The chemical problem at this site was how to cover a mixed surface, where arginines and aspartates lay among methionines and an isoleucine, without stranding a charge or burying an unpaired polar group. The target was a helix-turn-helix transcriptional regulator from Alkalicoccobacillus, possibly just one domain of it, and the binder was an antibody Fv. All structures and binding effects here were inferred by computation, not observed.

Target sequence: MYQITEPETPFAQFLSQHEITQQRMANMCGVSRETVRRLCKEDREPSVRSARRIIITLQDMDYKVDFDTFWDL

Starting Fv: VH: EVQLVESGGGLVQPGGSLRLSCAASGFIDDDFFMSWVRQAPGKGLEWVSVIKPEDSTKYADSVKGRFTISRHNSKNTLYLQMNSLRAEDTAVYYCARYQLAFNVWGQGTTVTVSS VL: DIVMTQSPSFLSASVGDRVTITCRASQGIGYNLAWYQQKPGKAPKLLIYAADELQSGVPSRFSGSGSGTEFTLTISSLQPEDFATYYCQQSYYGSPYTFGQGTKLEIK

The predicted pose of the binder on its target:
Amino acid sequence: MYQITEPETPFAQFLSQHEITQQRMANMCGVSRETVRRLCKEDREPSVRSARRIIITLQDMDYKVDFDTFWDL
Amino acid sequence: EVQLVESGGGLVQPGGSLRLSCAASGFIDDDFFMSWVRQAPGKGLEWVSVIKPEDSTKYADSVKGRFTISRHNSKNTLYLQMNSLRAEDTAVYYCARYQLAFNVWGQGTTVTVSS
Amino acid sequence: DIVMTQSPSFLSASVGDRVTITCRASQGIGYNLAWYQQKPGKAPKLLIYAADELQSGVPSRFSGSGSGTEFTLTISSLQPEDFATYYCQQSYYGSPYTFGQGTKLEIK
């Protein structure tokens, strides 16, 4: 069985596991699609505003997540 | 440019039924939480129901089993089917888009349940 | 359900005053709190989301603060158009969205 390599970031893995497209994530939380794409590919700290928007949106979807689920404190 | 317009309110007897509609324009509603929020005369705001992007639904306990939220994505329209209406359901019913908070509201449509 | 309690329920103030309204949640809700303004006969208008984020088009005299169980809405210099009823609202983990009972702000 051949396994396709998954994106490295915890955020990208979460979106893939729950079948949330980058476009849907961007629409739901009101950040740009490009911002979501960068957070999936790049190991960098999100802005406070983007992080809160993402975390609140995922909590609104009943996911048990917090900032440290995806990003180092 | 983003708008929500409710319709379908009116006078109905207890035990009756009514269907509210909410037409959305300026956005495609299938990627958003869409909700009904009501306000009885002289009272505060009360959330009624939500439909989520994956079409799962939640209801306030006061309406569960009597009200059904739905949407028709090709028509960009949200619905609230209200059955077994009671006097305490009398309120202005608002359609609202949720994105981190209720950031777009319709003008409201009035439902009066009276003999 | 998460109960939201606003304080005060009624407030009388003069133009130019600094006004603070408090909202308390019956359990921790992180930053999942919004503030709305409603004038008679009108739909609510979003002021603040995510506890302290100002909605686009809302004057900068409005601000929010807090997290967990205690939140405040502040109007730094009250204007004539600010006389309205104010509501807080929580959305923690998609729980039934609950609103505070409202704070009616009237001109002194």

Numbering runs sequentially along each chain, not by an antibody scheme. Each variant was built on and compared with the template, meaning the best design up to that point.

The first variant combined heavy-chain F33->E and K52->M. F33 had rested against target D60 and M61, and K52 had formed a salt bridge with target D62. The pair was predicted to diminish binding sharply. No reliable pose emerged, so any explanation is tentative, but a glutamate beside D60 and the loss of a countercharge for D62 could both have hurt.

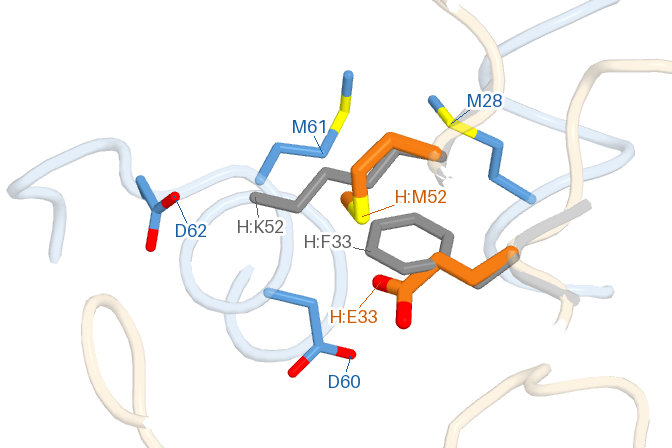
Heavy-chain F33->E and K52->M laid onto the template's pose near target M28, D60, M61 and D62, with old side chains gray, new ones orange and target residues blue. Only one of the repeated predictions is pictured each time, with dashes for its possible hydrogen bonds; some don't hold up in repeat predictions, and the text doesn't count them.

Heavy-chain F33->K came next, with light-chain N32->Q and Y93->T. N32 had touched target I56 and hydrogen-bonded to Q59, while Y93 had lain against target Q59, Y63 and K64. This set was predicted to diminish binding. K33 formed a salt bridge with target D60, but Q32 lost the hydrogen bond and T93 only grazed target D62. The new charge pair apparently could not repay the lost bond and aromatic packing.

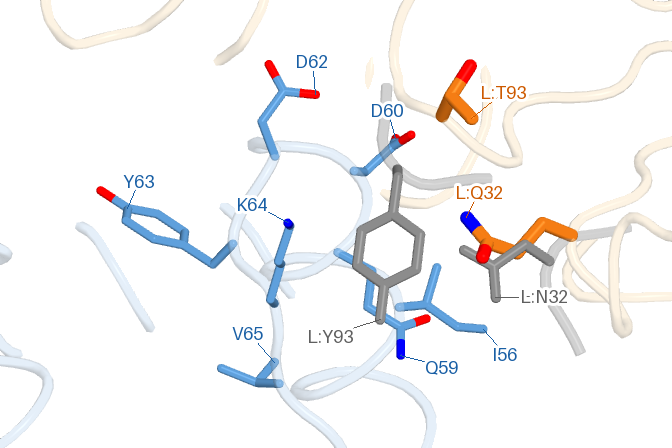
Light-chain Y93->T and N32->Q beside target I56, Q59, D60 and D62 through V65.

Light-chain Y31->F and D52->K altered two partners of target R52, which Y31 had leaned on and D52 had held in a salt bridge. Predicted binding stayed about level. F31 merely brushed target I56, and K52 put a positive charge near the arginine. However, light-chain E53 took over the salt bridge, which may have cushioned the charge reversal.

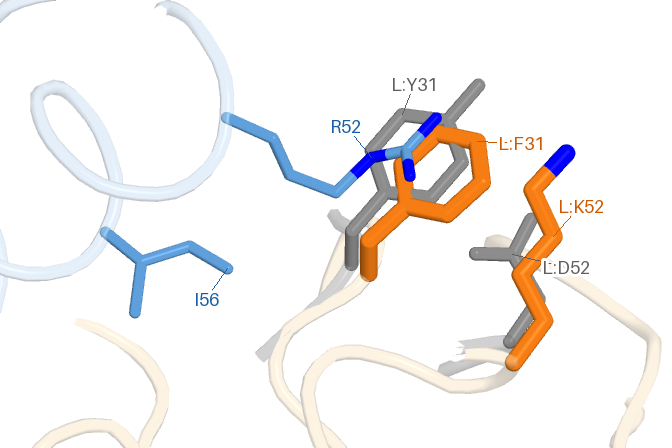
Light-chain Y31->F and D52->K with target R52 and I56.

Light-chain Y31->F was also paired with heavy-chain Q99->L, in CDR-H3, where the glutamine had hydrogen-bonded to the backbone of target N27. Again, binding was predicted to be essentially unchanged. L99 settled against target C29 and G30, and F31 stayed on target R52. Nonpolar contact plausibly replaced the hydrogen bond, and the tyrosine hydroxyl seemed dispensable.

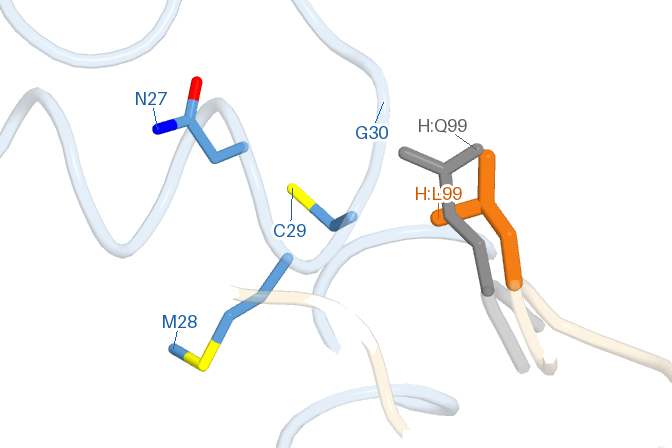
Heavy-chain Q99->L near target N27, M28, C29 and G30.

Heavy-chain K52->Y, on its own, replaced the CDR-H2 lysine that had paired with target D62. It was predicted to boost binding, and the variant became the template. Y52 hydrogen-bonded to the backbone of target D60 and lay against M61, while heavy-chain F33 gained contact with target M28. A ring that covers a methionine and also supplies a hydrogen bond was probably worth more than the flexible lysine's salt bridge.

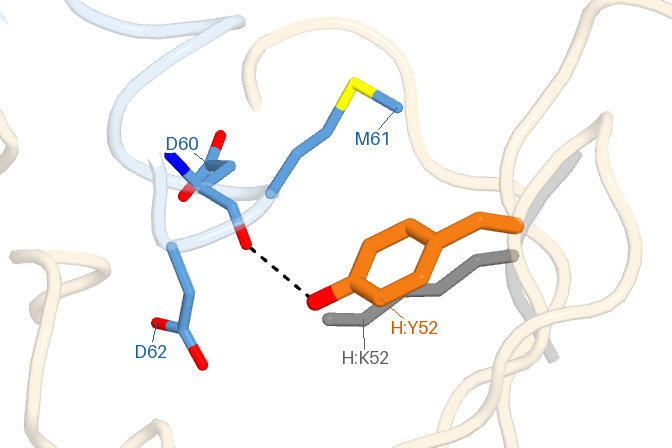
Heavy-chain K52->Y beside target D60, M61 and D62.

In CDR-H1, heavy-chain D31->I was combined with F32->H. D31 had made a salt bridge to target R24 and a hydrogen bond to N27, whereas F32 had only skimmed N27. The prediction was diminished binding. I31 found no lasting contact, H32 hardly reached R24, and heavy-chain P53 slipped off that arginine. Losing the aspartate's polar bonds was the likeliest cause.

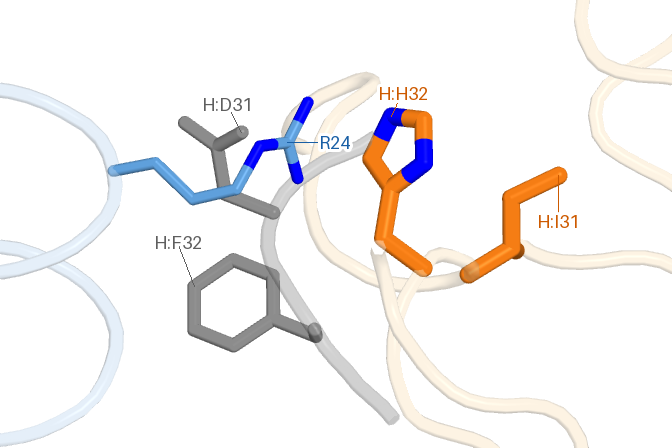
Heavy-chain D31->I and F32->H near target R24, with the template laid onto the variant's pose.

Light-chain Y92->D and Y93->R removed two CDR-L3 rings. Both had contacted target Q59, and Y93 had also reached D62 and K64. Binding was predicted to remain much the same. D92 made no persistent contact and R93 only brushed target Q59 and D60, but heavy-chain F33 and Y52 gained contacts with target T57 and D60, respectively. Those gains may have offset the losses.

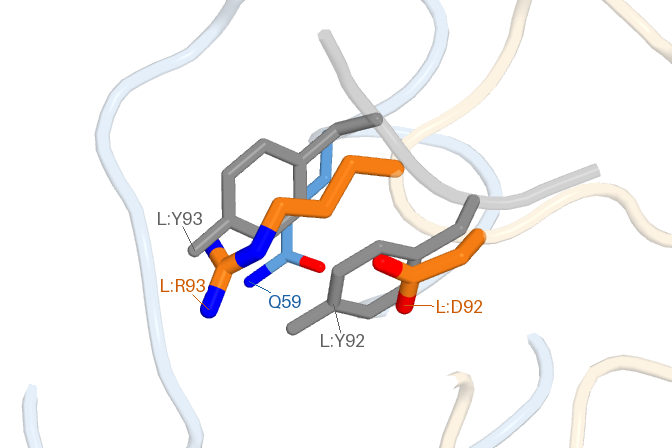
Light-chain Y93->R and Y92->D near target Q59, with the template laid onto the variant's pose.

Further along that loop came light-chain G94->E and Y97->V. The backbone of G94 had hydrogen-bonded to target D62, and Y97 had rested on target D60. Together the changes were predicted to diminish binding severely, and the complex could not be modelled with confidence. An acid near D62, lost glycine flexibility and a shorter side chain at D60 were all possible causes.

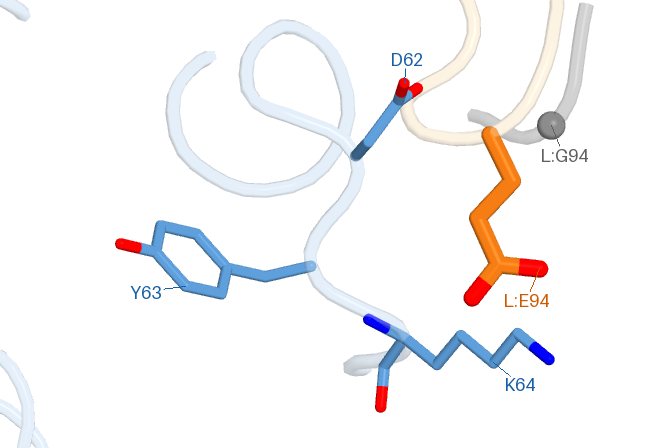
Light-chain G94->E laid onto the template's pose near target D62, Y63 and K64.

Light-chain D52->N neutralized the aspartate that had paired with target R52. This was predicted to diminish binding. N52 still hydrogen-bonded to the arginine, but the salt bridge was gone, and light-chain E53 lost its own bridge to target R53. Unlike in the earlier lysine variant, no neighbor stepped in, which suggested that these arginines needed acidic partners, though not necessarily at this exact position.

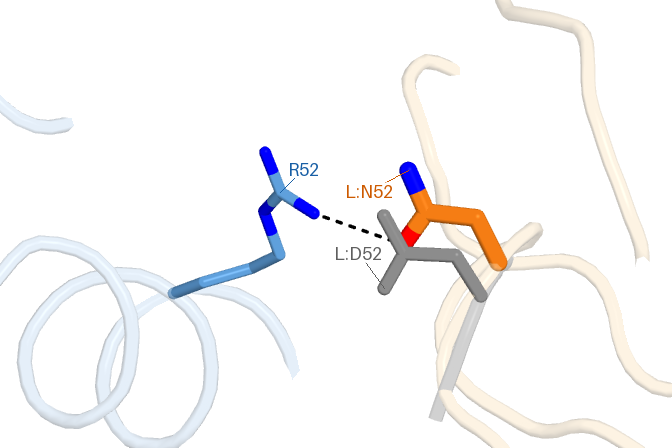
Light-chain D52->N facing target R52.

Another single change, light-chain Y93->D, replaced the ring that had spanned target Q59, D62 and K64. Diminished binding was predicted. D93 sat close to target D62, like charge against like. Since arginine had been tolerated here alongside another change, repulsion seemed a better explanation than loss of the ring alone.

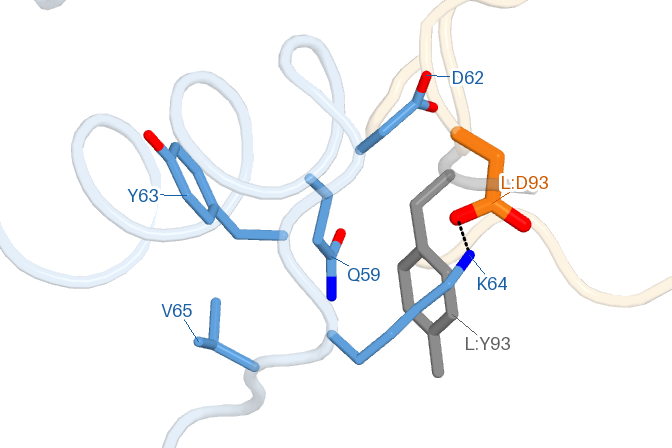
Light-chain Y93->D beside target Q59 and D62 through V65.

Heavy-chain D31->H and light-chain N32->M went in together. D31 had bonded to target R24 and N27, and N32 had touched target I56 and hydrogen-bonded to Q59. This variant was predicted to diminish binding greatly. H31 kept the bond to N27 and M32 stayed on I56, but the links to R24 and Q59 disappeared, as did light-chain E53's contacts with target R49 and R53. Polar losses on both chains probably added up.

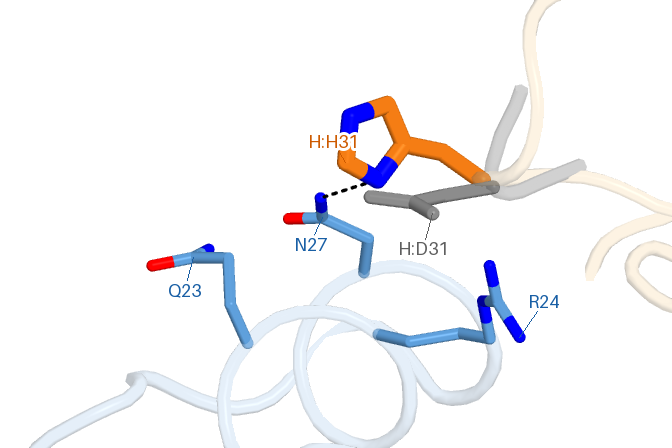
Heavy-chain D31->H near target Q23, R24 and N27.

Heavy-chain F32->I was tried alone, at a position that had only skimmed target N27. It made no appreciable difference to predicted binding. I32 touched N27 just as lightly, so the ring seemed to contribute little. That also fitted D31 being the more important loss in the earlier CDR-H1 pair.

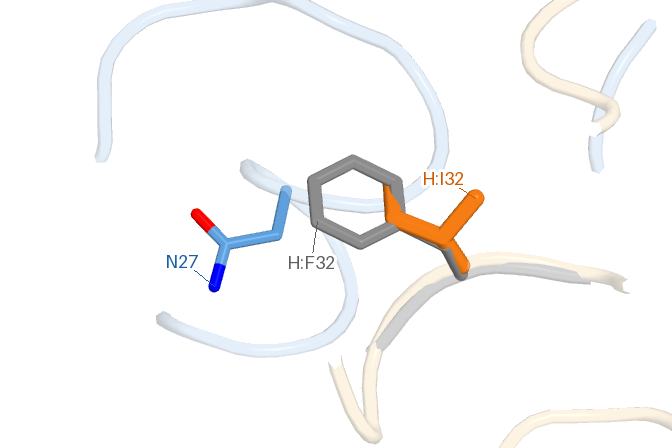
Heavy-chain F32->I next to target N27.

Heavy-chain E54->D was then paired with light-chain A50->E. Both old residues had been marginal, with E54 grazing target R24 and M61, and A50 grazing target R52 and I56. The combination was predicted to boost binding and was carried forward as the template. D54 packed against target M61 and E50 formed a salt bridge with target R53, although light-chain N32 lost its contacts. Adding an acid opposite the arginine cluster made chemical sense, but neither change was tested separately.

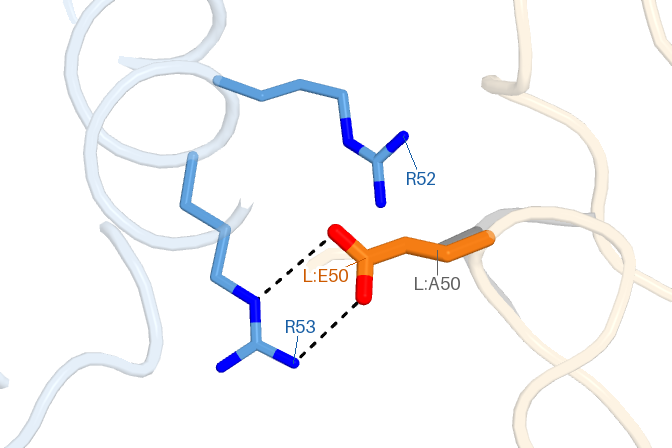
Light-chain A50->E near target R52 and R53, with the previous template laid onto the variant's pose.

Heavy-chain D30->M and Y52->N followed. D30 had hardly touched target R24, while Y52 had covered target D60 and M61 and hydrogen-bonded to both the backbone and side chain of D60. A steep drop in binding was predicted. M30 remained peripheral, N52 scarcely reached either of the tyrosine's partners, and light-chain Y97 lost its hydrogen bond to D60. Asparagine was probably too short to do the tyrosine's job.

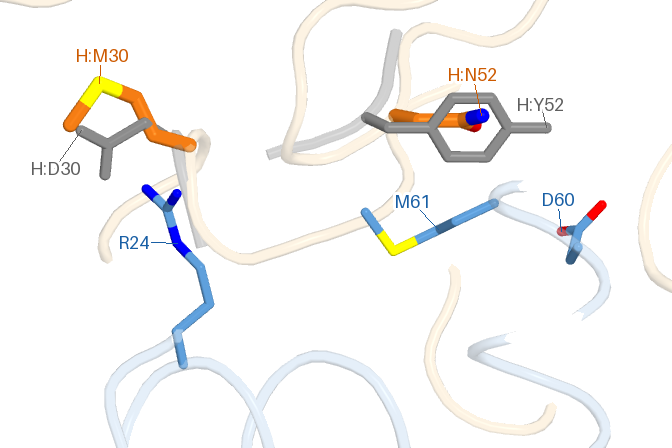
Heavy-chain Y52->N and D30->M with target R24, D60 and M61.

Heavy-chain Y52->I was combined with light-chain E53->I and Y97->H. Y52 and Y97 had both hydrogen-bonded to target D60, and E53 had paired with target R49. The trio was predicted to diminish binding substantially. I52 still touched target M61 and I53 touched R49, but H97 made no stable contact and all those polar bonds were gone. Nonpolar contact alone appeared to be a poor substitute, though the blame could not be divided.

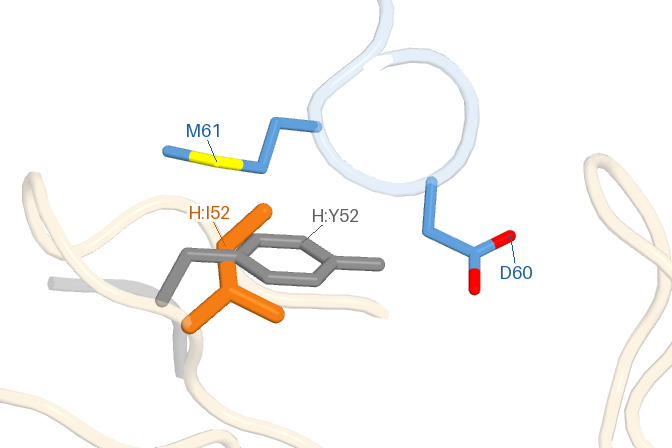
Heavy-chain Y52->I beside target D60 and M61.

Heavy-chain F33->I was joined by light-chain S91->K and S95->T. F33 had been nestled among target M28, T57, D60 and M61, while S91 and S95 had only brushed target I56 and D60, respectively. These changes were predicted to diminish binding. I33 retained only M28, T95 had no steady partner, and heavy-chain D31 and Y52 each lost a hydrogen bond. K91 gained a salt bridge to D60, but once more that apparently failed to compensate in a variant lacking the phenylalanine.

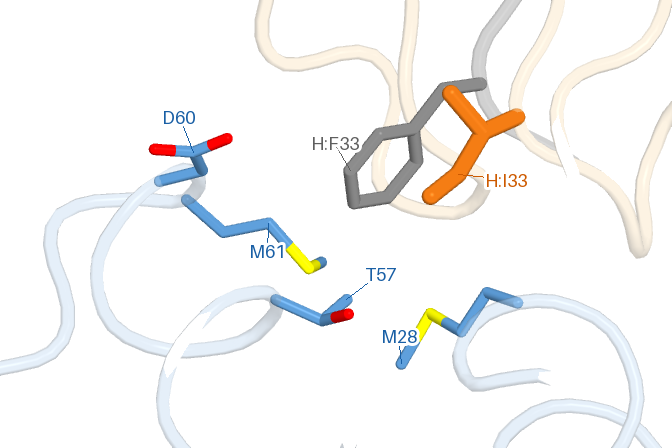
Heavy-chain F33->I among target M28, T57, D60 and M61.

Heavy-chain S56->N was tested with light-chain Y31->W and S91->T. S56 had lacked a regular partner, Y31 had leaned on target R52, and S91 had grazed target I56. The set was predicted to boost binding and became the template. W31 spread across target V48, R49 and R52, and light-chain E50 gained contact with R49, while N56 and T91 touched the target only lightly. The broad indole, well suited to lying against arginines, was the likeliest contributor, though it was not isolated.

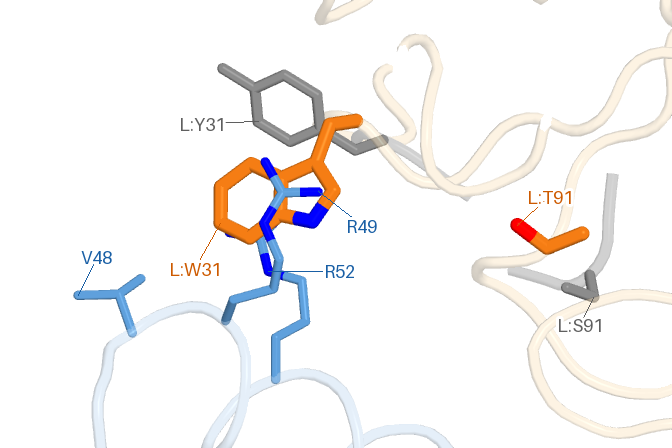
Light-chain Y31->W and S91->T, with target V48, R49 and R52.

That was the best design overall, and it was predicted, with a confidently modelled interface, to bind far better than the start. It carried heavy-chain K52->Y, E54->D and S56->N, plus light-chain Y31->W, A50->E and S91->T.

Final Fv: VH: EVQLVESGGGLVQPGGSLRLSCAASGFIDDDFFMSWVRQAPGKGLEWVSVIYPDDNTKYADSVKGRFTISRHNSKNTLYLQMNSLRAEDTAVYYCARYQLAFNVWGQGTTVTVSS VL: DIVMTQSPSFLSASVGDRVTITCRASQGIGWNLAWYQQKPGKAPKLLIYEADELQSGVPSRFSGSGSGTEFTLTISSLQPEDFATYYCQQTYYGSPYTFGQGTKLEIK

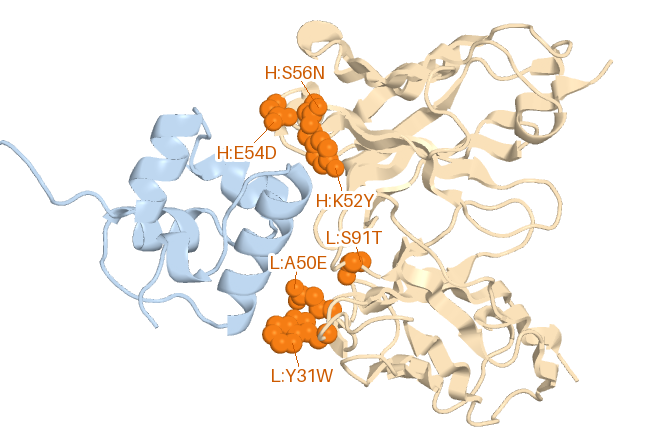
The whole final complex, with the target pale blue, the binder pale orange and side chains that differ from the start as orange spheres.

The predictions favored aromatic coverage of the target patch formed by M28, T57, D60 and M61. Heavy-chain F33 supplied a nonpolar ring, while heavy-chain Y52 and light-chain Y97 offered hydrogen bonds to D60. They also favored acids facing the target's arginines: heavy-chain D31 at R24, and a light-chain CDR-L2 acid, finally E50, at R49 and R53. A large ring at light-chain position 31 suited target V48, R49 and R52. Heavy-chain positions 32 and 99 appeared more forgiving.

The changes to avoid, by the same predictions, were replacing those central rings with smaller or charged side chains, removing an arginine's acidic partner without a substitute, and placing acids near target D60 or D62, as at heavy-chain 33 or light-chain 93 and 94. Of these three, only light-chain 93 was tested alone.